Side-chain changes in a minibinder for mouse lymphocyte antigen 6D

Our target is mouse lymphocyte antigen 6D, with this sequence: LRCHVCTNSANCKNPQVCPSNFYFCKTVTSVEPLNGNLVRKECANSCTSDYSQQGHVSSGSEVTQCCQTDLCNERLVS

The binder, 85 residues long, starts as: NSLEDMDDDEIFLKVLQLQSERRALYNLTQEIGSLTMKIASGEASPSVIRQLEKDIKEYEEVERHLRKFERENPSIVRLVDRLFN

A model of the two together, with the target as the first chain:
Amino acid sequence: LRCHVCTNSANCKNPQVCPSNFYFCKTVTSVEPLNGNLVRKECANSCTSDYSQQGHVSSGSEVTQCCQTDLCNERLVS
Amino acid sequence: NSLEDMDDDEIFLKVLQLQSERRALYNLTQEIGSLTMKIASGEASPSVIRQLEKDIKEYEEVERHLRKFERENPSIVRLVDRLFN
């Protein structure tokens, strides 16, 4: 499996071959109200798509997106 | 600018930013209300007073940032408001 593996304040792309037992491409988008966005893409051995609000009342939000095909985490929106 | 000039990924990130800031203000309003009630009941500790002062300052900063964001991104505001009608 190949996934994009990168971290940026906007969408990013960096094709990598995943290690064995990594069957998911994962994107985590974090948003803090005063600090903006952070997009993190990685290979994952387990992945559950989710939306959560993190930490204290003024802390940000987090979106996790999972997929299982080659380079499927290229875009933030399918 | 208009949604037609924006990549879908940019729209996604701006929508998340808008909703995160709006939620932060809502949550701060609820916490400020709760802390204010503690003080009004006479059960204020120094830590409650300090947290209230911190929350009010943070509310003002997020509100200012949100108003600037909304002025700069009117098409995102219209999109989000339409989605939640």

Every structure and binding outcome here is a computer prediction rather than a measurement.

We begin with D8E/N27T/E31N, which is predicted to diminish binding, though with some doubt. All three substitutions lie in the binder's first helix. The longer Glu8 reaches the target's Arg75 for a salt bridge, and Thr27 rests against the target's Val57 as Asn27 did. Asn31, however, hardly reaches Val57, where Glu31 made contact. The lost packing may outweigh the new charge pair, and the parent sequence, our best design so far, stays unchanged.

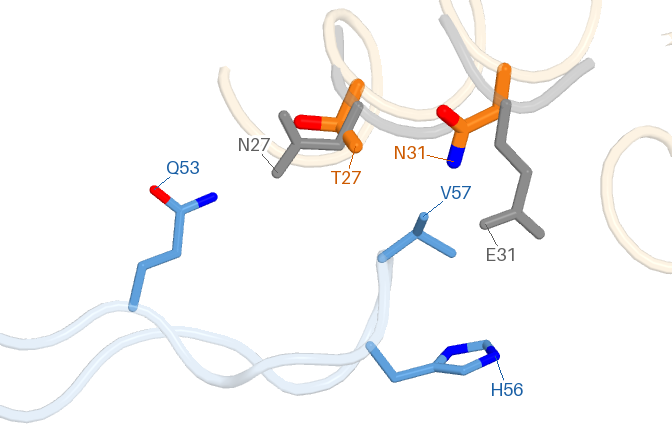
N27T and E31N are shown with old side chains in gray, new ones in orange, and target residues Gln53, His56 and Val57 in blue. Throughout, dashed lines are the polar contacts of just the one model drawn; the description keeps to bonds found in a majority of the models.

For S20A/E21S/Q51E, the prediction is diminished binding. In the first helix, Ala20 still touches the target's Val31, but the short Ser21 all but loses the contact Glu21 had with the target's Pro33. Binder position 51, in the second helix, only grazes the target either way. Poorer cover for the proline ring may contribute, as may the loss of the binder's Arg23 hydrogen bond to the target's Ser61. We keep the parent sequence.

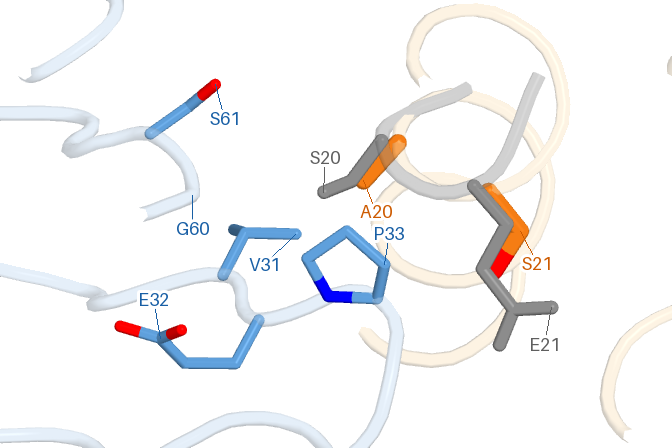
S20A and E21S appear beside target residues Val31, Pro33 and Ser61.

The mutant F12R/L28F/E61R is predicted to diminish binding greatly, and we set it aside. It has no reliable bound arrangement, so we can reason only from the old contacts. The binder's Phe12 lay against the target's Leu76 and Val77, a greasy patch that probably suits a charged arginine poorly. But enlarging binder Leu28 beside target Val57, or reversing the charge of binder Glu61 near target Leu34, could also matter.

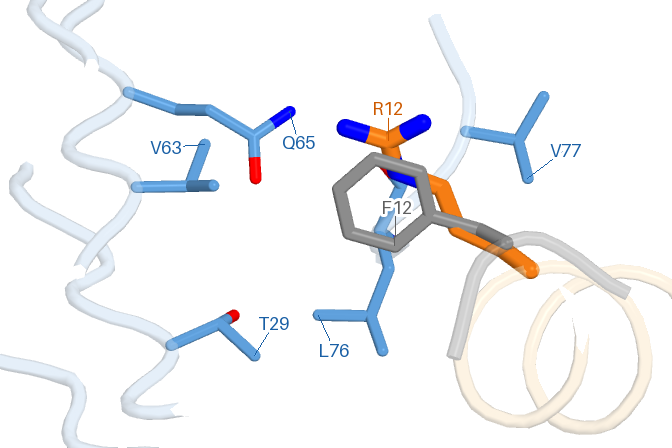
F12R is shown with target residues including Leu76 and Val77.

With D9Y/L13W/R23I, predicted binding diminishes sharply, and the binder cannot be placed with confidence. In the parent sequence, which we retain, Asp9 pairs with the target's Arg75 and hydrogen-bonds to its Asn11 and the backbone of Leu76 and Val77. The binder's Leu13 nestles among target Ala10, Asn37, Val39 and Leu76, while its Arg23 hydrogen-bonds to target Tyr51 and Ser61. These substitutions plausibly remove polar anchors and overfill the leucine's niche.

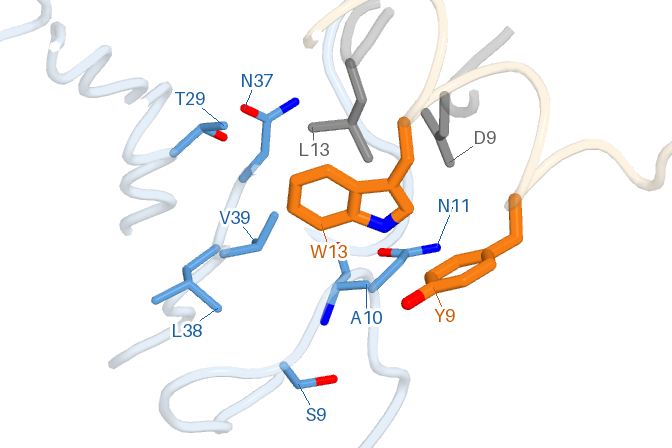
L13W and D9Y are drawn near target residues Ala10, Asn11, Asn37 and Val39.

At the same positions, D9A/L13H/R23T is also predicted to diminish binding severely and is dropped. Again there is no trustworthy complex to inspect. Alanine lacks aspartate's carboxylate, histidine is more polar than leucine, and threonine has neither arginine's reach nor its charge. So excess bulk is unlikely to be the whole story here, although neither mutant tells us which position matters most.

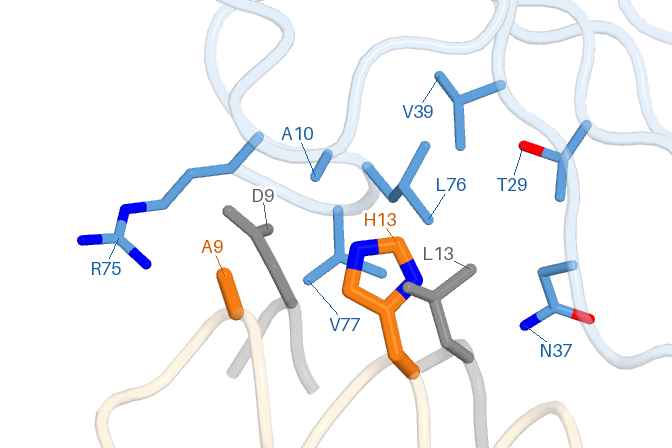
L13H and D9A appear with target residues Asn37, Val39, Arg75 and Leu76.

The single substitution F12W leaves predicted binding about the same. The larger ring keeps the target's Leu76 and Val77 and extends to its Thr29 and Val63. Farther along the helix, though, the binder's Arg23 loses contact with target Tyr51 and Gln53. Gains and losses may cancel, and Phe12 stays.

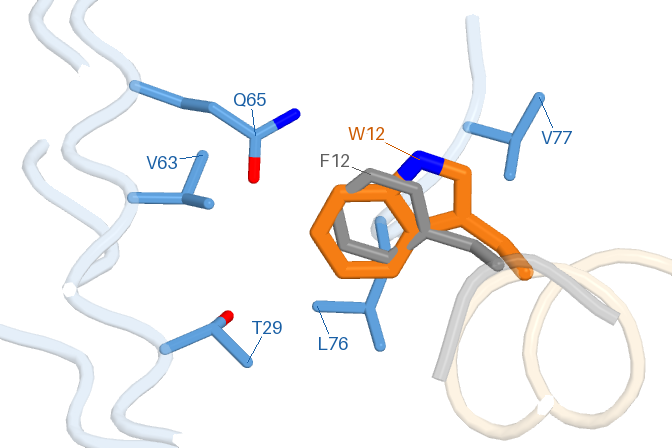
F12W is shown among target residues Thr29, Val63, Leu76 and Val77.

Q19L/S20V/E58K makes little difference to predicted binding. Binder position 19 has no lasting contact before or after. Val20 touches the target's Pro33 as well as Val31, while in the second helix Lys58 stays against the target's Ser58 but lacks the hydrogen bond Glu58 made. This may be another even trade, and the mutant is not kept.

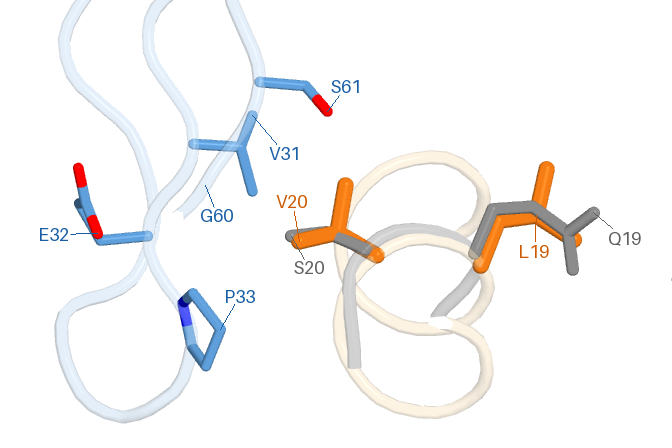
S20V and Q19L are drawn with target residues Val31, Glu32 and Pro33.

S20V/E21K/Y26K is predicted to boost binding and becomes the parent sequence. Where Ser20 met only the target's Val31, the branched, nonpolar Val20 spans Val31, Glu32 and Pro33. Lys21 still lies against that proline and adds a hydrogen bond to its backbone, which lysine can donate and glutamate cannot. Binder position 26 remains off the interface. Since Val20 brought no net gain in the previous mutant, Lys21 is an attractive explanation, but no substitution is isolated here.

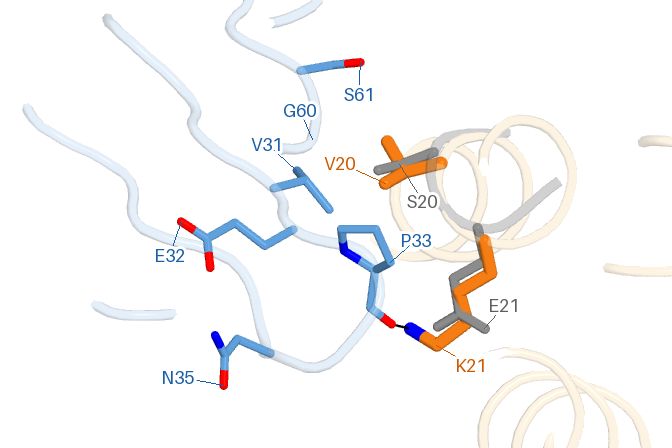
S20V and E21K appear alongside target residues Val31, Glu32, Pro33 and Asn35.

Predicted binding holds roughly steady with D8E/L16M/A40K. Glu8 forms a salt bridge to the target's Arg75, which Asp8 only brushed. Met16 adds the target's Thr29 to the Val31 and Val63 contacts of Leu16, and binder position 40 stays clear of the target. Meanwhile, the binder's Lys21 loses its hydrogen bond. The added contacts bring no apparent advantage, so the parent sequence stands.

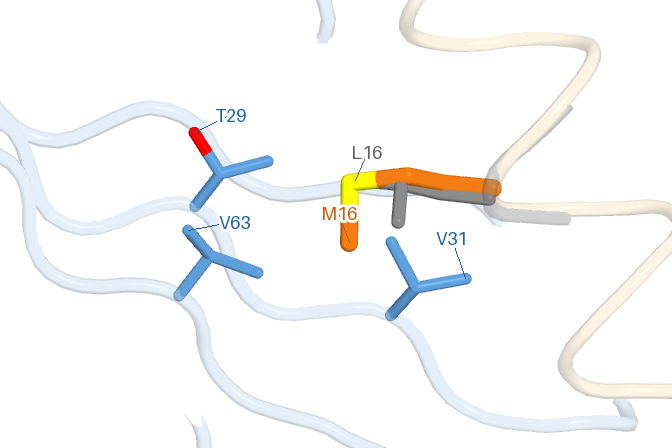
L16M is shown with target residues Thr29, Val31 and Val63.

For D8E/L16A/S45T, the prediction is a boost in binding, and we carry all three forward. Glu8 again pairs with the target's Arg75, Ala16 keeps target Val31 but gives up Val63, and binder position 45 sits in a loop without stable target contact. The same salt bridge accompanied no gain a moment ago, so look at position 16. A smaller side chain may let the helix settle closer: the binder's Gln17 gains hydrogen bonds to the backbone of target Glu32 and Gly36, and its Leu13 backbone gains one to target Asn37. That remains an inference, since the substitutions arrive together.

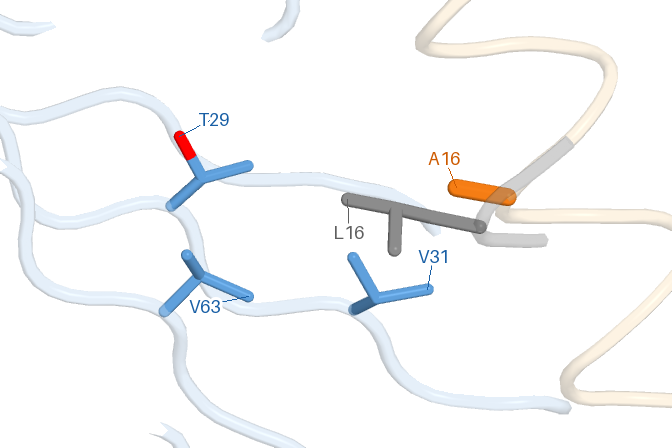
L16A is drawn beside target residues Thr29, Val31 and Val63.

L13V/V20Y/E31F diminishes predicted binding drastically, leaving no dependable picture of the complex, and is discarded. Valine may underfill the niche of the binder's Leu13, and tyrosine may be too large where Val20 met the target's Val31 and Pro33. Phenylalanine also cannot make the hydrogen bond that binder Glu31 now has with target His56. Any of these could contribute.

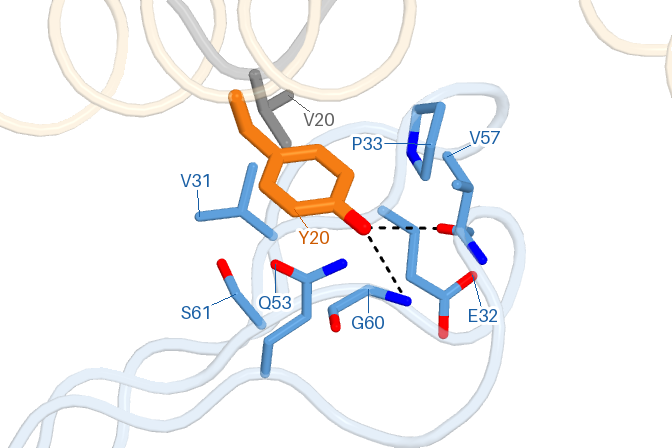
V20Y appears among target residues Val31, Pro33, Gly60 and Ser61.

On its own, Q17L is predicted to diminish binding. The binder's Gln17 hydrogen-bonds to the target's Asn37 and to the backbone of its Glu32 and Gly36. Leucine touches target Val31 and Gly36, but its side chain can make none of those bonds. This part of the target seems to need a polar partner, and we keep the glutamine.

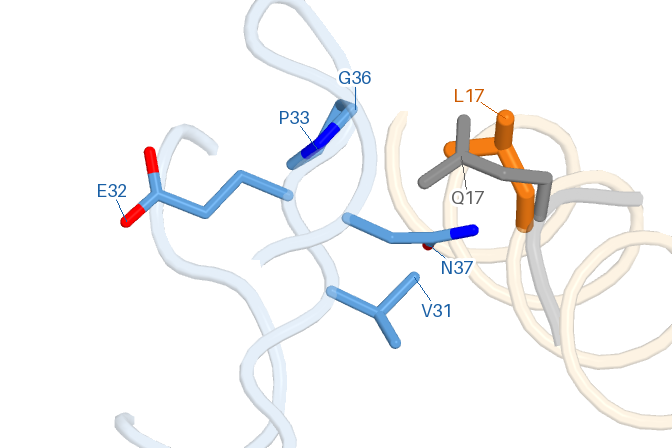
Q17L is shown with target residues Val31, Glu32, Gly36 and Asn37.

E31H gives predicted binding a slight boost and joins the parent sequence. His31 lies against the target's Val57 as glutamate did, but loses the hydrogen bond to target His56. Elsewhere, the binder's Val20 picks up the target's Gly60. These contacts do not clearly explain the small gain.

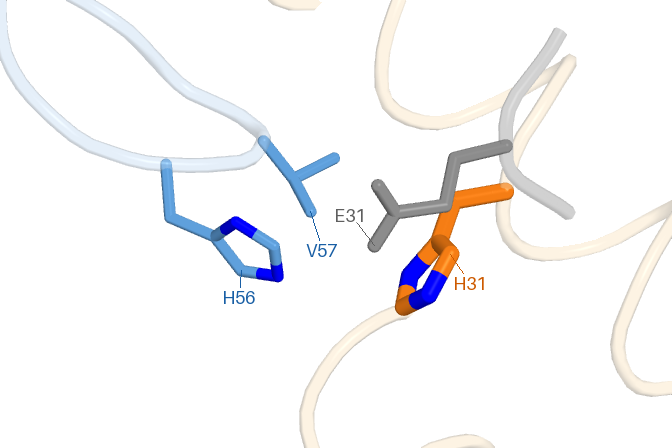
E31H is drawn next to target residues His56 and Val57.

With D9M/L13Y/Q17R, binding is predicted to diminish greatly, and the parent sequence stays. The binder's new placement is too uncertain to interpret. Methionine cannot reproduce Asp9's hydrogen bonds to the target's Asn11, Leu76 and Val77, tyrosine probably crowds the space that held Leu13, and arginine may be too long for Gln17's network. We cannot separate their effects.

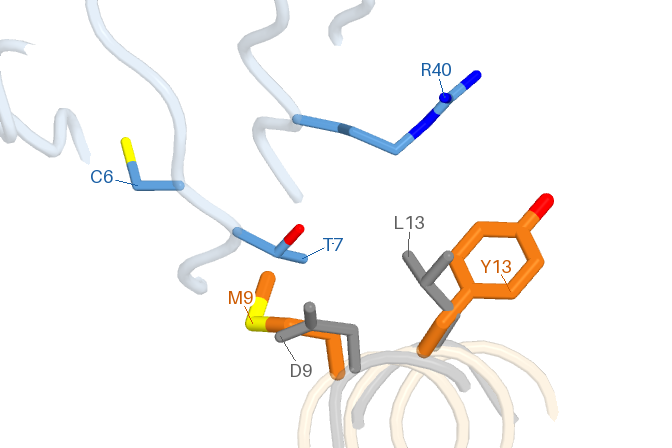
D9M and L13Y are shown with the old binder laid onto the new pose, alongside target residues Cys6, Thr7 and Arg40.

The best design overall carries D8E/L16A/S20V/E21K/Y26K/E31H/S45T and is predicted to bind far better than the start. Its sequence is: NSLEDMDEDEIFLKVAQLQVKRRALKNLTQHIGSLTMKIASGEATPSVIRQLEKDIKEYEEVERHLRKFERENPSIVRLVDRLFN

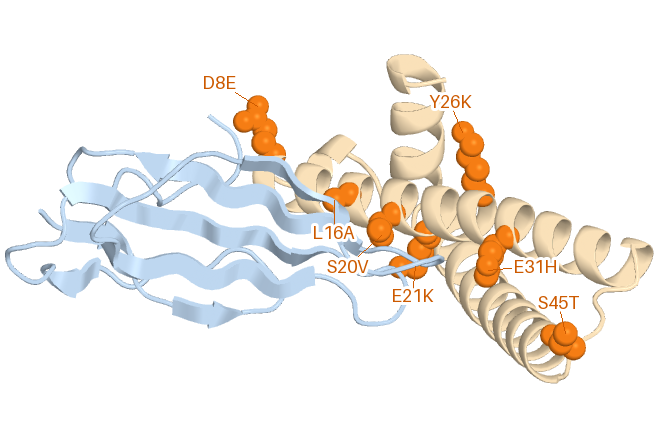
The whole final complex shows the target in pale blue and the binder in pale orange, with side chains that differ from the start as orange spheres.

So what does this target want? The predictions favor an interface carried mainly by the binder's first helix. Near its beginning, they favor acidic residues at 8 and 9, facing the target's Arg75 and nearby backbone, an aromatic ring at 12 and leucine at 13 against the target's Leu76. In the middle, the favored combination is a small alanine at 16, a hydrogen-bonding glutamine at 17, a compact valine at 20 and lysine at 21, fitted along the target's Val31 to Asn37. Of these four, only Gln17 is supported by a substitution made alone.

Farther along, the best model keeps binder Arg23 bonded to target Tyr51 and gathers binder Asn27, Leu28 and His31 around target Val57. The second helix adds Glu58 against the target's Ser58, and Glu61, Val62 and His65 against its Leu34.

The predictions argue against trading Gln17's amide for a greasy side chain. They also disfavor combinations that replace Asp9, Leu13 or Arg23, put a charge at 12, or place a large ring at 20. Extra bulk at 12 or 16 shows no predicted benefit, so the favored binder pairs modestly sized nonpolar side chains with polar ones that can reach the target's backbone.